# Shaping a minibinder for a Psychrobacter DUF306 protein

An exposed stretch of beta strands poses a mixed chemical problem. Its backbone offers hydrogen bonds that demand precise alignment, while its side chains set greasy patches beside charges of both signs. A binder has to satisfy all of these with one surface. That was the challenge presented by a site on a DUF306 domain-containing protein from Psychrobacter.

Target sequence: MKNMTKMMMAATLAVGTFAAGCQTIPNVTAPVTQPVTSDILQTYNWQLVDAKRTNGDKVSQLFFNPAKPLTLRFFKDNSSNRVSFINTCNNMGAEYSVVNGNVQIKNGISTLMACPEPQASFDTATLATVQGKYSLNKNANNTPVLTIKNDSQVAYFKAIAK

Starting minibinder, 82 residues: GKAYLFILFFDYGGRLLKIYQAVIKANIKDFKKNKKRLKEIFKEAELEDLIIIRRVIIFNPKIDKRILKLFDKYIEIKKKEQ

Co-folded model of the target and the binder:
């Protein structure tokens, strides 16, 4: 057990040879971007945890009901890849594809029920949120995080069990 | 790319609304009791209307798989009739 402490000090000393201010910054943990695949998307449900506009303001319309967060469910129907937007007032979803780590959302469809506010604004914000660049990272706890970024906002979804 | 949104039309006596309501009833109450009526509605429906409603109901994770099988059966039948 005390040998691990010696190993860490030795690794720290090797970092210390980094006197030119390069290479080893042992306390820095950066998020690791990973290629998005359909397999990873379909492994989890993806629960919205934060969404911010470019000016830093929260996209508050997405958080009016904390008990029912926007959740993305990626699945296969026959040979077609689909995504459902869960907890919206209208039934909403689309087809998706993944090409070289790039997610494309196509052929969106929705019911058009008359939804009262704030549910109507939630649905509108959902459609704006799911359009953008999809990227996959892991947070400090190794939990997969799906990020959707566009010109207006960025949204963060944590992986949860199906 | 922008999501393409189909507009579903819900009005009194509307063709899409009739199919959608029958599906919801069969899904919530009892598929076996509602199966005969659902078949009758599917037989009378246009192919395009079945395709549209199927695309929407599949987003419900609690949808009864037997309803989806019935959709696929009648969609295939109607494709062959064209």
């Amino acid at each position: 057990m005390k040998n691990m402490t010696k190993m860490m000090m030795a690794a720290t000393l090797a970092v210390g040879t980094f006197a030119a201010g390069c290479q080893t910054i042992p306390n820095v943990t950066a998020p690791v971007t990973q290629p998005v695949t359909s397999d990873i998307l379909q492994t989890y449900n993806w629960q919205l945890v934060d969404a911010k506009r470019t000016n830093g303001d929260k996209v508050s319309q997405l958080f009016f009901n904390p008990a029912k967060p926007l959740t993305l469910r990626f699945f296969k129907d026959n040979s077609s890849n689909r995504v459902s937007f869960i907890n919206t007032c209208n039934n909403m979803g689309a087809e998706y594809s993944v090409v070289n780590g790039n997610v494309q959302i196509k052929n969106g469809i929705s019911t058009l029920m008359a939804c009262p506010e704030p549910q109507a604004s939630f649905d509108t914000a959902t459609l704006a949120t799911v359009q953008g660049k999809y990227s996959l990272n892991k947070n400090a706890n190794n939990t997969p995080v799906l990020t959707i970024k566009n010109d207006s906002q960025v949204a963060y979804f944590k992986a949860i069990a199906k | 790319g922008k999501a393409y949104l189909f507009i579903l039309f819900f009005d009194y006596g509307g063709r899409l609304l009739k199919i959608y309501q029958a599906v919801i009833k069969a899904n919530i109450k009892d598929f076996k009791k509602n199966k005969k009526r659902l078949k009758e509605i599917f037989k009378e429906a246009e192919l395009e209307d079945l395709i549209i409603i199927r695309r929407v109901i599949i987003f419900n994770p609690k949808i009864d798989k037997r309803i989806l099988k019935l959709f696929d059966k009648y969609i295939e039948i109607k494709k062959k009739e064209q």

In the starting model, the binder's first loop and strand ran alongside target Gly108 to Leu112, and its third helix lay across the neighboring target strands. A script chose the changes, and each candidate was compared with the parent sequence, meaning the best design up to that point. All structures and effects here came from prediction rather than measurement, and real binding may differ.

1. Changing phenylalanine 59 to aspartate was predicted to impair binding. In the binder's third helix, Phe59 had rested against target Val83, Ser84, Met92, Gly93 and Ile109. The candidate had no reliable placement on the target, plausibly because a short, charged side chain was a poor substitute for a ring on this largely nonpolar patch.

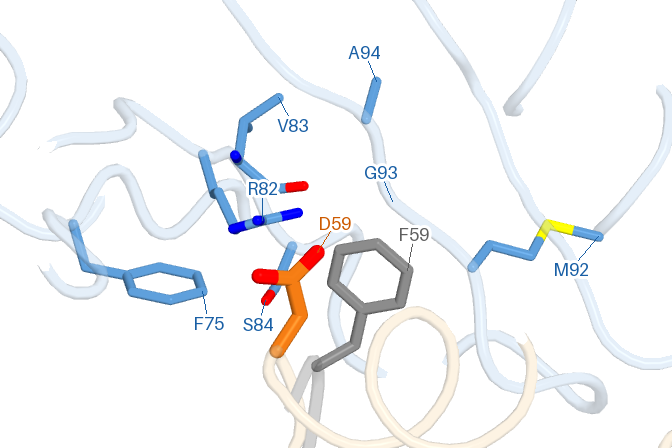
Phenylalanine 59 to aspartate, with the old side chain gray, the new one orange, and target residues including Val83, Ser84 and Met92 blue. These views use one predicted model apiece and draw its polar contacts as dashes; the description keeps to bonds found in a majority of the models.

2. Valine 56 to isoleucine, in the same helix, was predicted to be tolerated, with no clear gain. The larger side chain kept its contacts with target Asn91 and Ile109 and also reached Thr111. The binder shifted, and its Ile7 formed a backbone hydrogen bond with target Gly108, but the change was not kept.

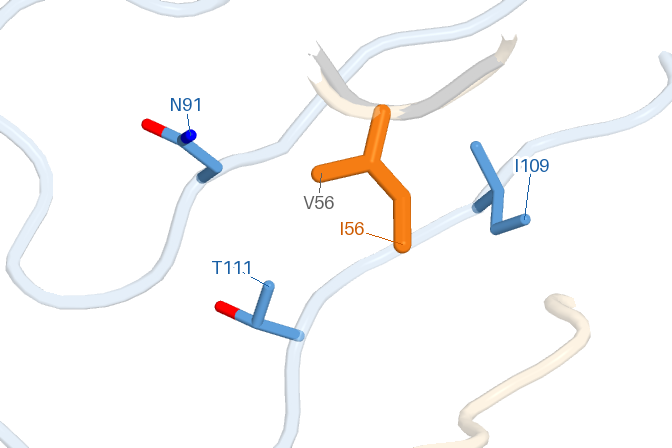
Valine 56 to isoleucine beside target Asn91, Ile109 and Thr111.

3. With leucine 5 to phenylalanine, the candidate was predicted to bind more tightly. In the binder's first loop, Leu5 had touched target Ile109 and shared a backbone hydrogen bond with Gly108. Phe5 instead settled against target Phe85, Ile105, Gly108 and Gln131, suggesting that the broader ring buried more nonpolar surface. This became the parent sequence.

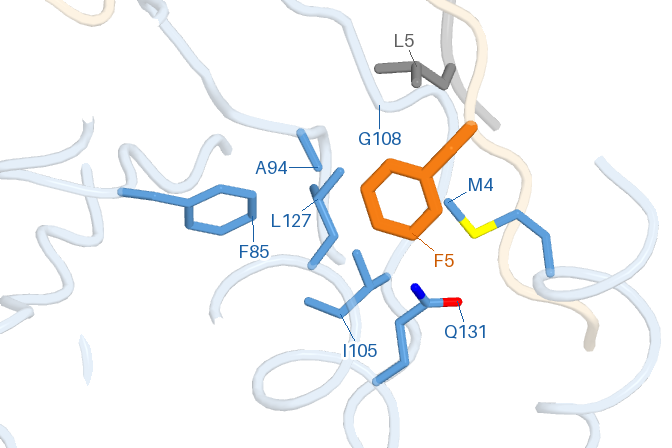
Leucine 5 to phenylalanine among target Phe85, Ile105, Gly108 and Gln131.

4. Asparagine 60 to aspartate was expected to leave affinity about the same. Asn60, in the loop after the binder's third helix, had only grazed target Asn91, and Asp60 found no consistent partner, so there was apparently little to lose. The binder shifted, bringing its Ala3 against target Gln131. The parent sequence stayed.

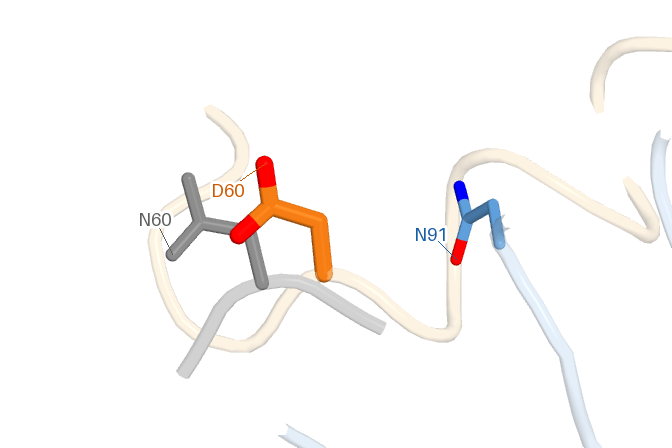
Asparagine 60 to aspartate near target Asn91.

5. Together, arginine 54 to glutamate, arginine 55 to glutamate and asparagine 60 to tyrosine were predicted to destabilize the complex severely. Binder Arg54 had formed a salt bridge with target Asp77, and Arg55 had hydrogen-bonded to the backbone of target Asn107. Glutamate could fill neither role, which may explain why no convincing arrangement emerged, although the three changes were not separated.

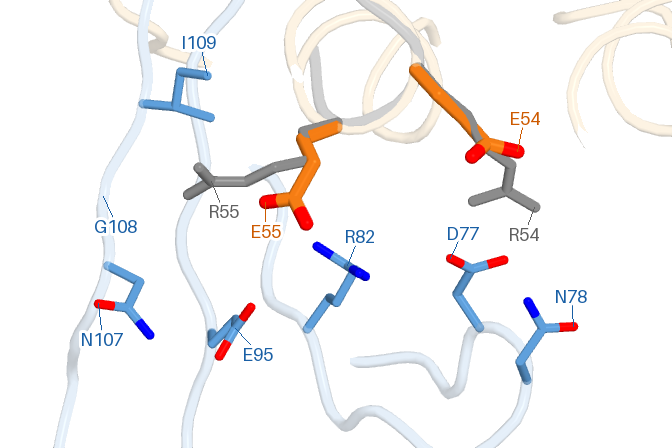
Arginine 54 to glutamate and arginine 55 to glutamate near target Asp77, Arg82 and Asn107.

6. Phenylalanine 59 to tyrosine was expected to enhance affinity greatly. The ring kept its earlier contacts, and the backbone kept its hydrogen bond to target Ser84. Tyr59 also pressed against target Arg82 and Ala94, hydrogen-bonding to the former and to the backbone of the latter. The added hydroxyl seemed to reach polar partners at the rim of the patch without sacrificing nonpolar packing. Elsewhere, binder Phe6 gained a backbone hydrogen bond with target Ser110. The change was carried forward.

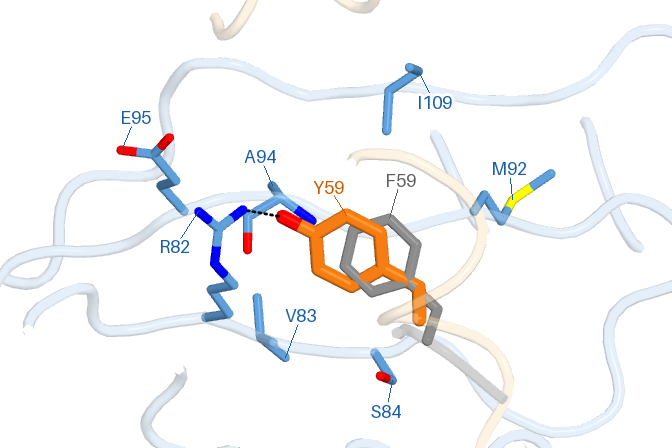
Phenylalanine 59 to tyrosine with target Arg82, Ser84, Met92 and Ala94.

7. A candidate carrying isoleucine 24 to methionine was predicted to bind more weakly. Neither residue, in the binder's first helix, made lasting contact with the target, and binder Ala3 even gained a contact with target Gln131. The contacts did not explain the result, and the change was dropped.

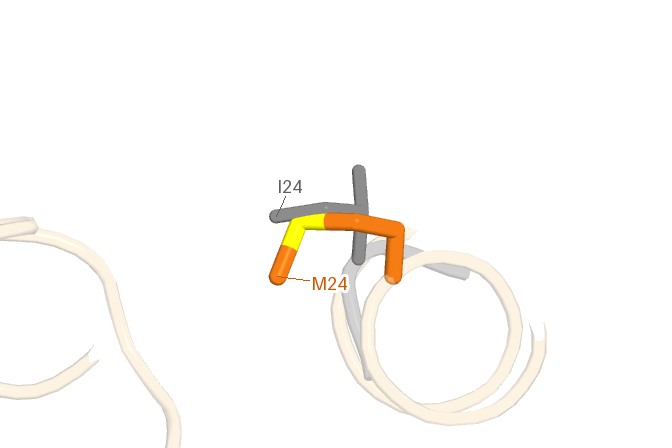
Isoleucine 24 to methionine, with no target residue close enough to be drawn.

8. Leucine 8 to glutamine, phenylalanine 9 to tyrosine and valine 56 to alanine were jointly predicted to be highly damaging. Binder position 8 lost its backbone hydrogen bonds with target Ser110 and Leu112. Val56 had nestled against target Asn91, Ile109 and Thr111, whereas the smaller Ala56 scarcely reached the surface. Tyr9 still touched target Leu112, making the other two changes the likelier causes.

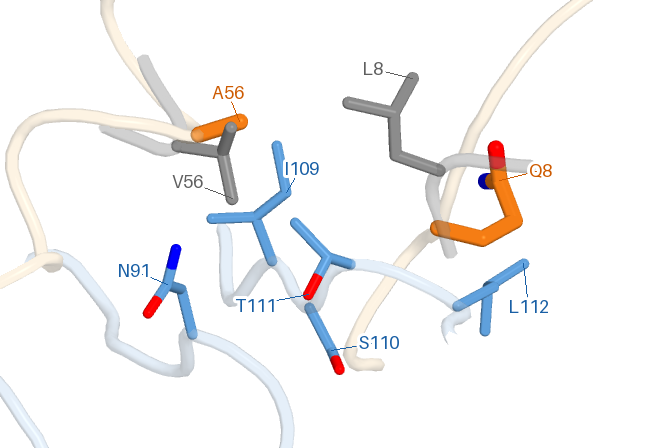
Valine 56 to alanine and leucine 8 to glutamine beside target Asn91, Ile109, Ser110 and Leu112.

9. Combining phenylalanine 5 to tyrosine, leucine 8 to methionine, phenylalanine 10 to leucine and arginine 54 to phenylalanine was expected to reduce affinity sharply. The model could not place this candidate with confidence. Binder Phe5 had sat among target Phe85, Ala94, Ile109 and Leu127, where a hydroxyl might have lacked a partner. Losing the salt bridge to target Asp77, or the ring that had met target Thr111, could also have contributed.

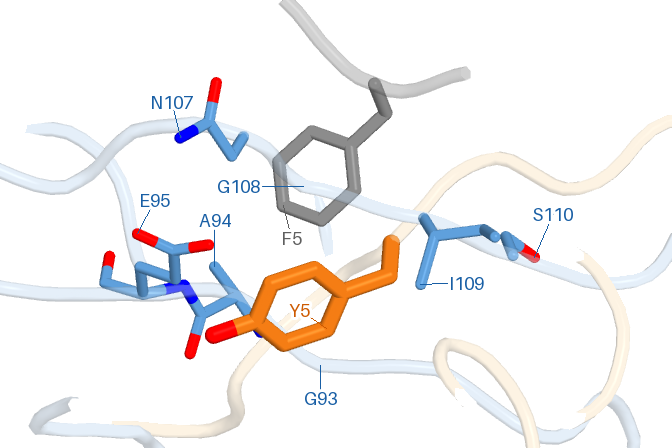
Phenylalanine 5 to tyrosine near target Ala94, Gly108 and Ile109.

10. Arginine 55 to lysine was predicted to impair binding. Binder Arg55 had hydrogen-bonded to the backbone of target Asn107 and Gly108 while leaning on Ile109. Lys55 lost those bonds and only brushed that isoleucine. Since the positive charge was preserved, what mattered was probably arginine's flat guanidinium group, which can donate hydrogen bonds in several directions.

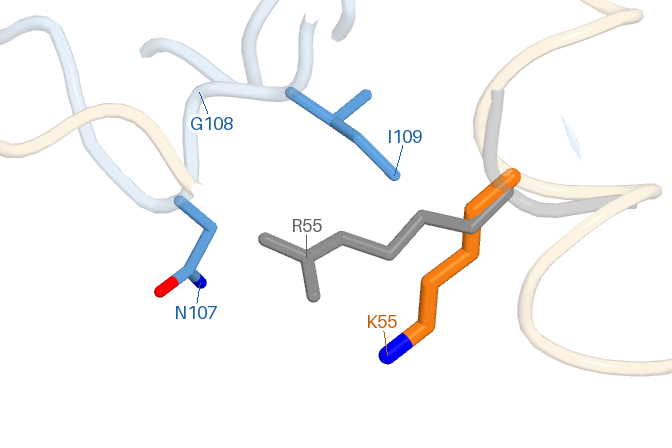
Arginine 55 to lysine beside target Asn107, Gly108 and Ile109.

11. With tyrosine 59 to tryptophan, the candidate was predicted to bind far more weakly. No dependable bound structure emerged. The double ring may have been too bulky for the space lined by target Val83, Met92 and Gly93, and it lacked the hydroxyl that had apparently engaged target Arg82 and Ala94.

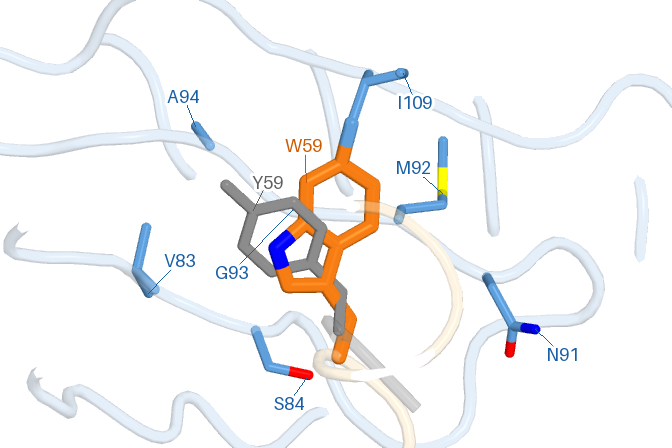
Tyrosine 59 to tryptophan among target Val83, Met92, Gly93 and Ala94.

12. Alanine 3 to glutamate was predicted to destabilize the complex strongly. In the binder's first loop, Ala3 had touched target Ile105 and made a backbone hydrogen bond to Gln131, while Glu3 merely skimmed target Lys106. Farther along, the binder's strand lost backbone bonds to target Ser110 and Leu112. A larger, charged residue beside a nonpolar one may have unsettled the whole segment.

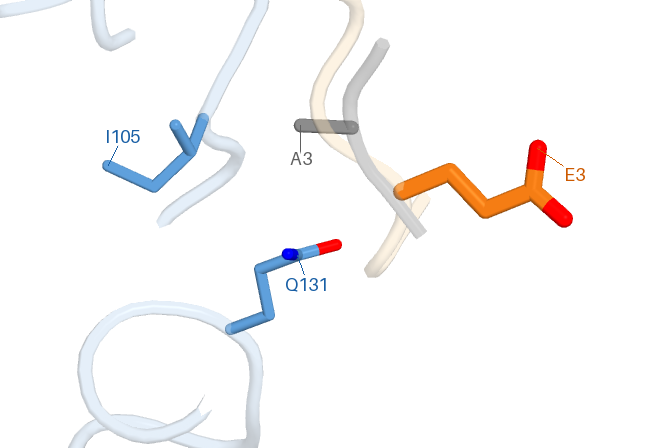
Alanine 3 to glutamate near target Ile105 and Gln131.

13. Changing tyrosine 59 to asparagine was expected to reduce affinity greatly. Binder Asn59 hydrogen-bonded to target Ser84 and Asn91 and still touched Met92, but most of the ring's packing vanished, along with the bonds to target Arg82 and Ala94. A small polar side chain apparently could not make up for leaving the nonpolar patch uncovered.

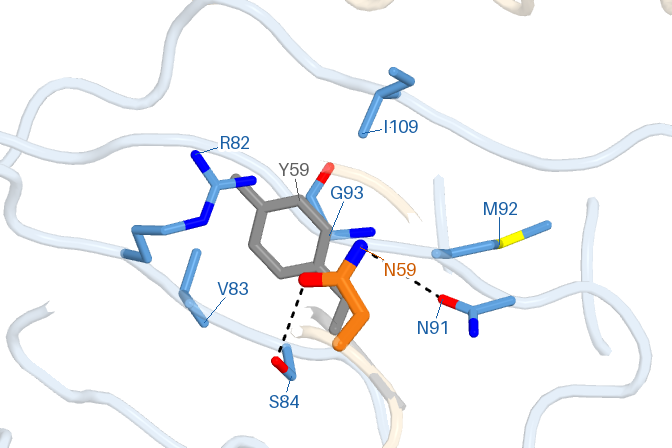
Tyrosine 59 to asparagine with target Arg82, Ser84, Asn91 and Met92.

14. Glycine 1 to asparagine, phenylalanine 6 to isoleucine, isoleucine 7 to threonine and leucine 8 to tyrosine were together predicted to impair binding severely. In the parent sequence, binder residues 6 and 8 had paired with the backbone of target Gly108, Ser110 and Leu112. Those bonds disappeared, and Thr7 paired with target Gly108 and Ile109 instead. The strand seemed to have slipped into a poorer alignment, though no single change could be blamed.

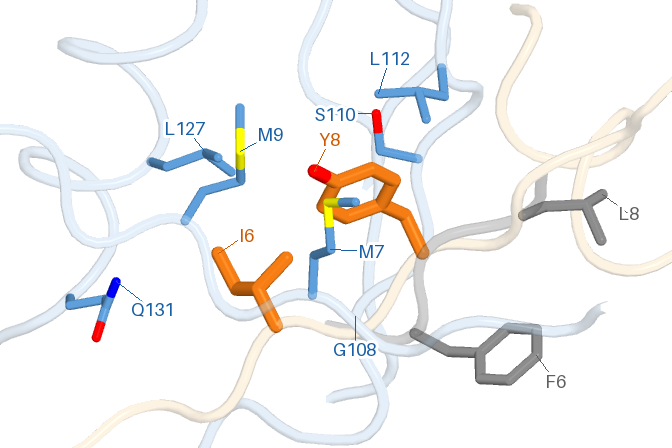
Leucine 8 to tyrosine and phenylalanine 6 to isoleucine along target Gly108, Ser110 and Leu112.

15. The combination of tyrosine 4 to glycine, phenylalanine 6 to aspartate, isoleucine 58 to valine and asparagine 60 to aspartate was predicted to improve binding. Binder Val58 touched target Phe75 as well as Asp77 and Arg82, and binder Ile7 gained contacts with target Gly108 and Ile109. Asp60 kept a backbone hydrogen bond to target Asn91, but Gly4 and Asp6 lost bonds to target Gly108 and Ser110, respectively. These mixed contacts did not reveal which change helped. All four entered the parent sequence.

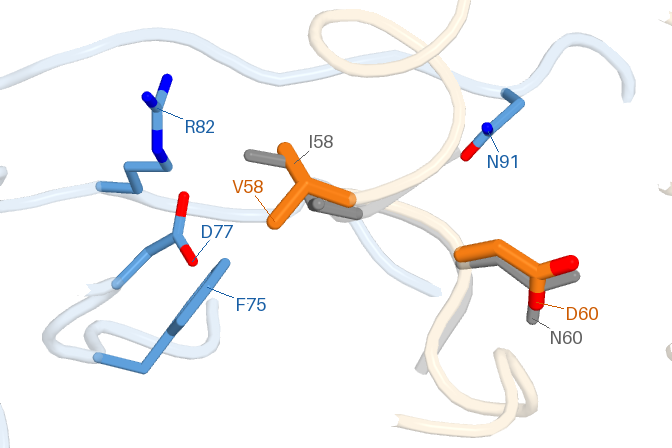
Isoleucine 58 to valine and asparagine 60 to aspartate near target Phe75, Asp77, Arg82 and Asn91.

16. Phenylalanine 9 to arginine, aspartate 30 to glycine and isoleucine 41 to valine were predicted to be advantageous as a set. Binder Phe9 had touched target Ser110, Leu112 and Leu127, of which Arg9 kept only Leu112. Binder Phe5 now reached target Ile109 and Leu127, and Asp6 gained a backbone bond with target Ser110. Binder positions 30 and 41 had no stable target partners, so the benefit may have been indirect. All three changes were kept.

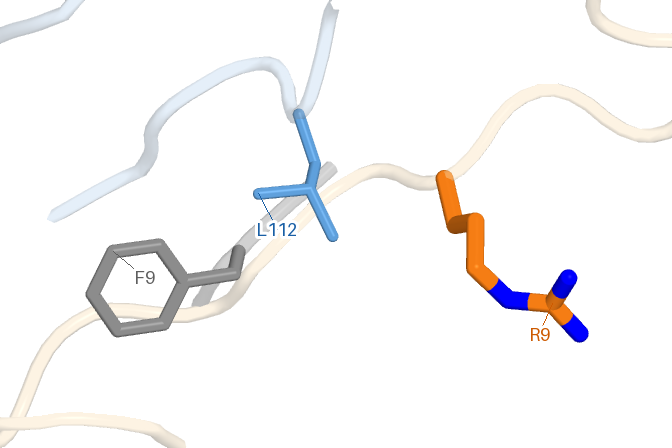
Phenylalanine 9 to arginine beside target Leu112.

17. With alanine 3 to methionine, glycine 4 to asparagine, arginine 54 to glutamine and tyrosine 59 to asparagine, the candidate was predicted to bind much more weakly. Its position on the target was uncertain. Asparagine at binder position 59 had already fared very poorly alone, making it a likely contributor, and removing the charge that paired with target Asp77 may have added to the cost.

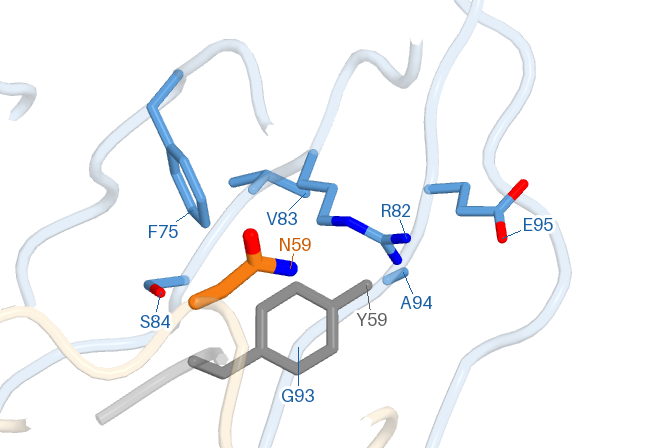
Tyrosine 59 to asparagine among target Phe75, Arg82, Ser84 and Ala94.

18. Arginine 55 to tyrosine was expected to reduce affinity. Binder Tyr55 lay against target Arg82, Glu95 and Ile109 and hydrogen-bonded to Glu95, but the bonds to the backbone of target Asn107 and Gly108 were gone. The binder shifted, and its Phe5 left target Phe85, Ile109 and Leu127 for Ile105 and Lys106. The new contacts apparently did not repay those losses.

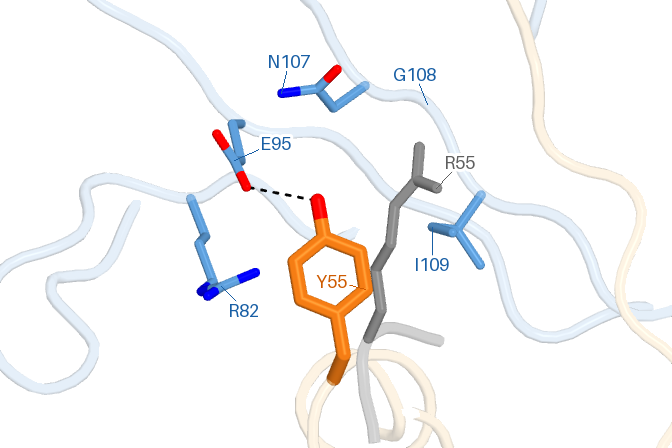
Arginine 55 to tyrosine near target Arg82, Glu95, Asn107 and Ile109.

The best design overall was candidate 16, which also carried the changes from candidates 3, 6 and 15. It was predicted to bind far more tightly than the starting minibinder, and its interface was modelled with confidence.

Final sequence: GKAGFDILRFDYGGRLLKIYQAVIKANIKGFKKNKKRLKEVFKEAELEDLIIIRRVIVYDPKIDKRILKLFDKYIEIKKKEQ

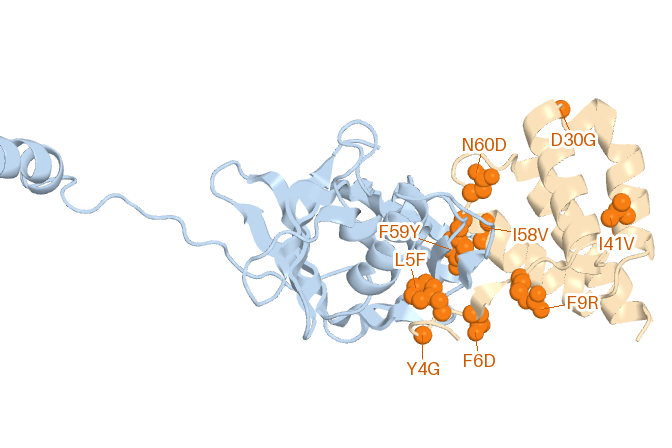
The whole final complex, with the target pale blue, the binder pale orange, and side chains that differ from the start shown as orange spheres.

The predictions favored a binder with two aromatic anchors. Tyrosine at binder position 59 covered the patch around target Val83, Met92 and Ile109 while hydrogen-bonding to Arg82 and Ala94. Phenylalanine at binder position 5 suited the nonpolar surface around target Phe85 and Leu127. Alongside these, the models favored arginine at position 55 to engage the target's backbone, a small residue such as alanine at position 3, and a strand whose residues 6 and 8 paired with target Gly108, Ser110 and Leu112. Valine or isoleucine suited binder position 56. Keeping binder Arg54 opposite target Asp77 also looked useful, although it was only ever replaced together with other residues.

The predictions argued against aspartate, asparagine or tryptophan at binder position 59, lysine or tyrosine at 55, glutamate at 3 and methionine at 24, and against combinations that reversed the charges at 54 and 55 or pulled the binder's strand out of alignment with the target.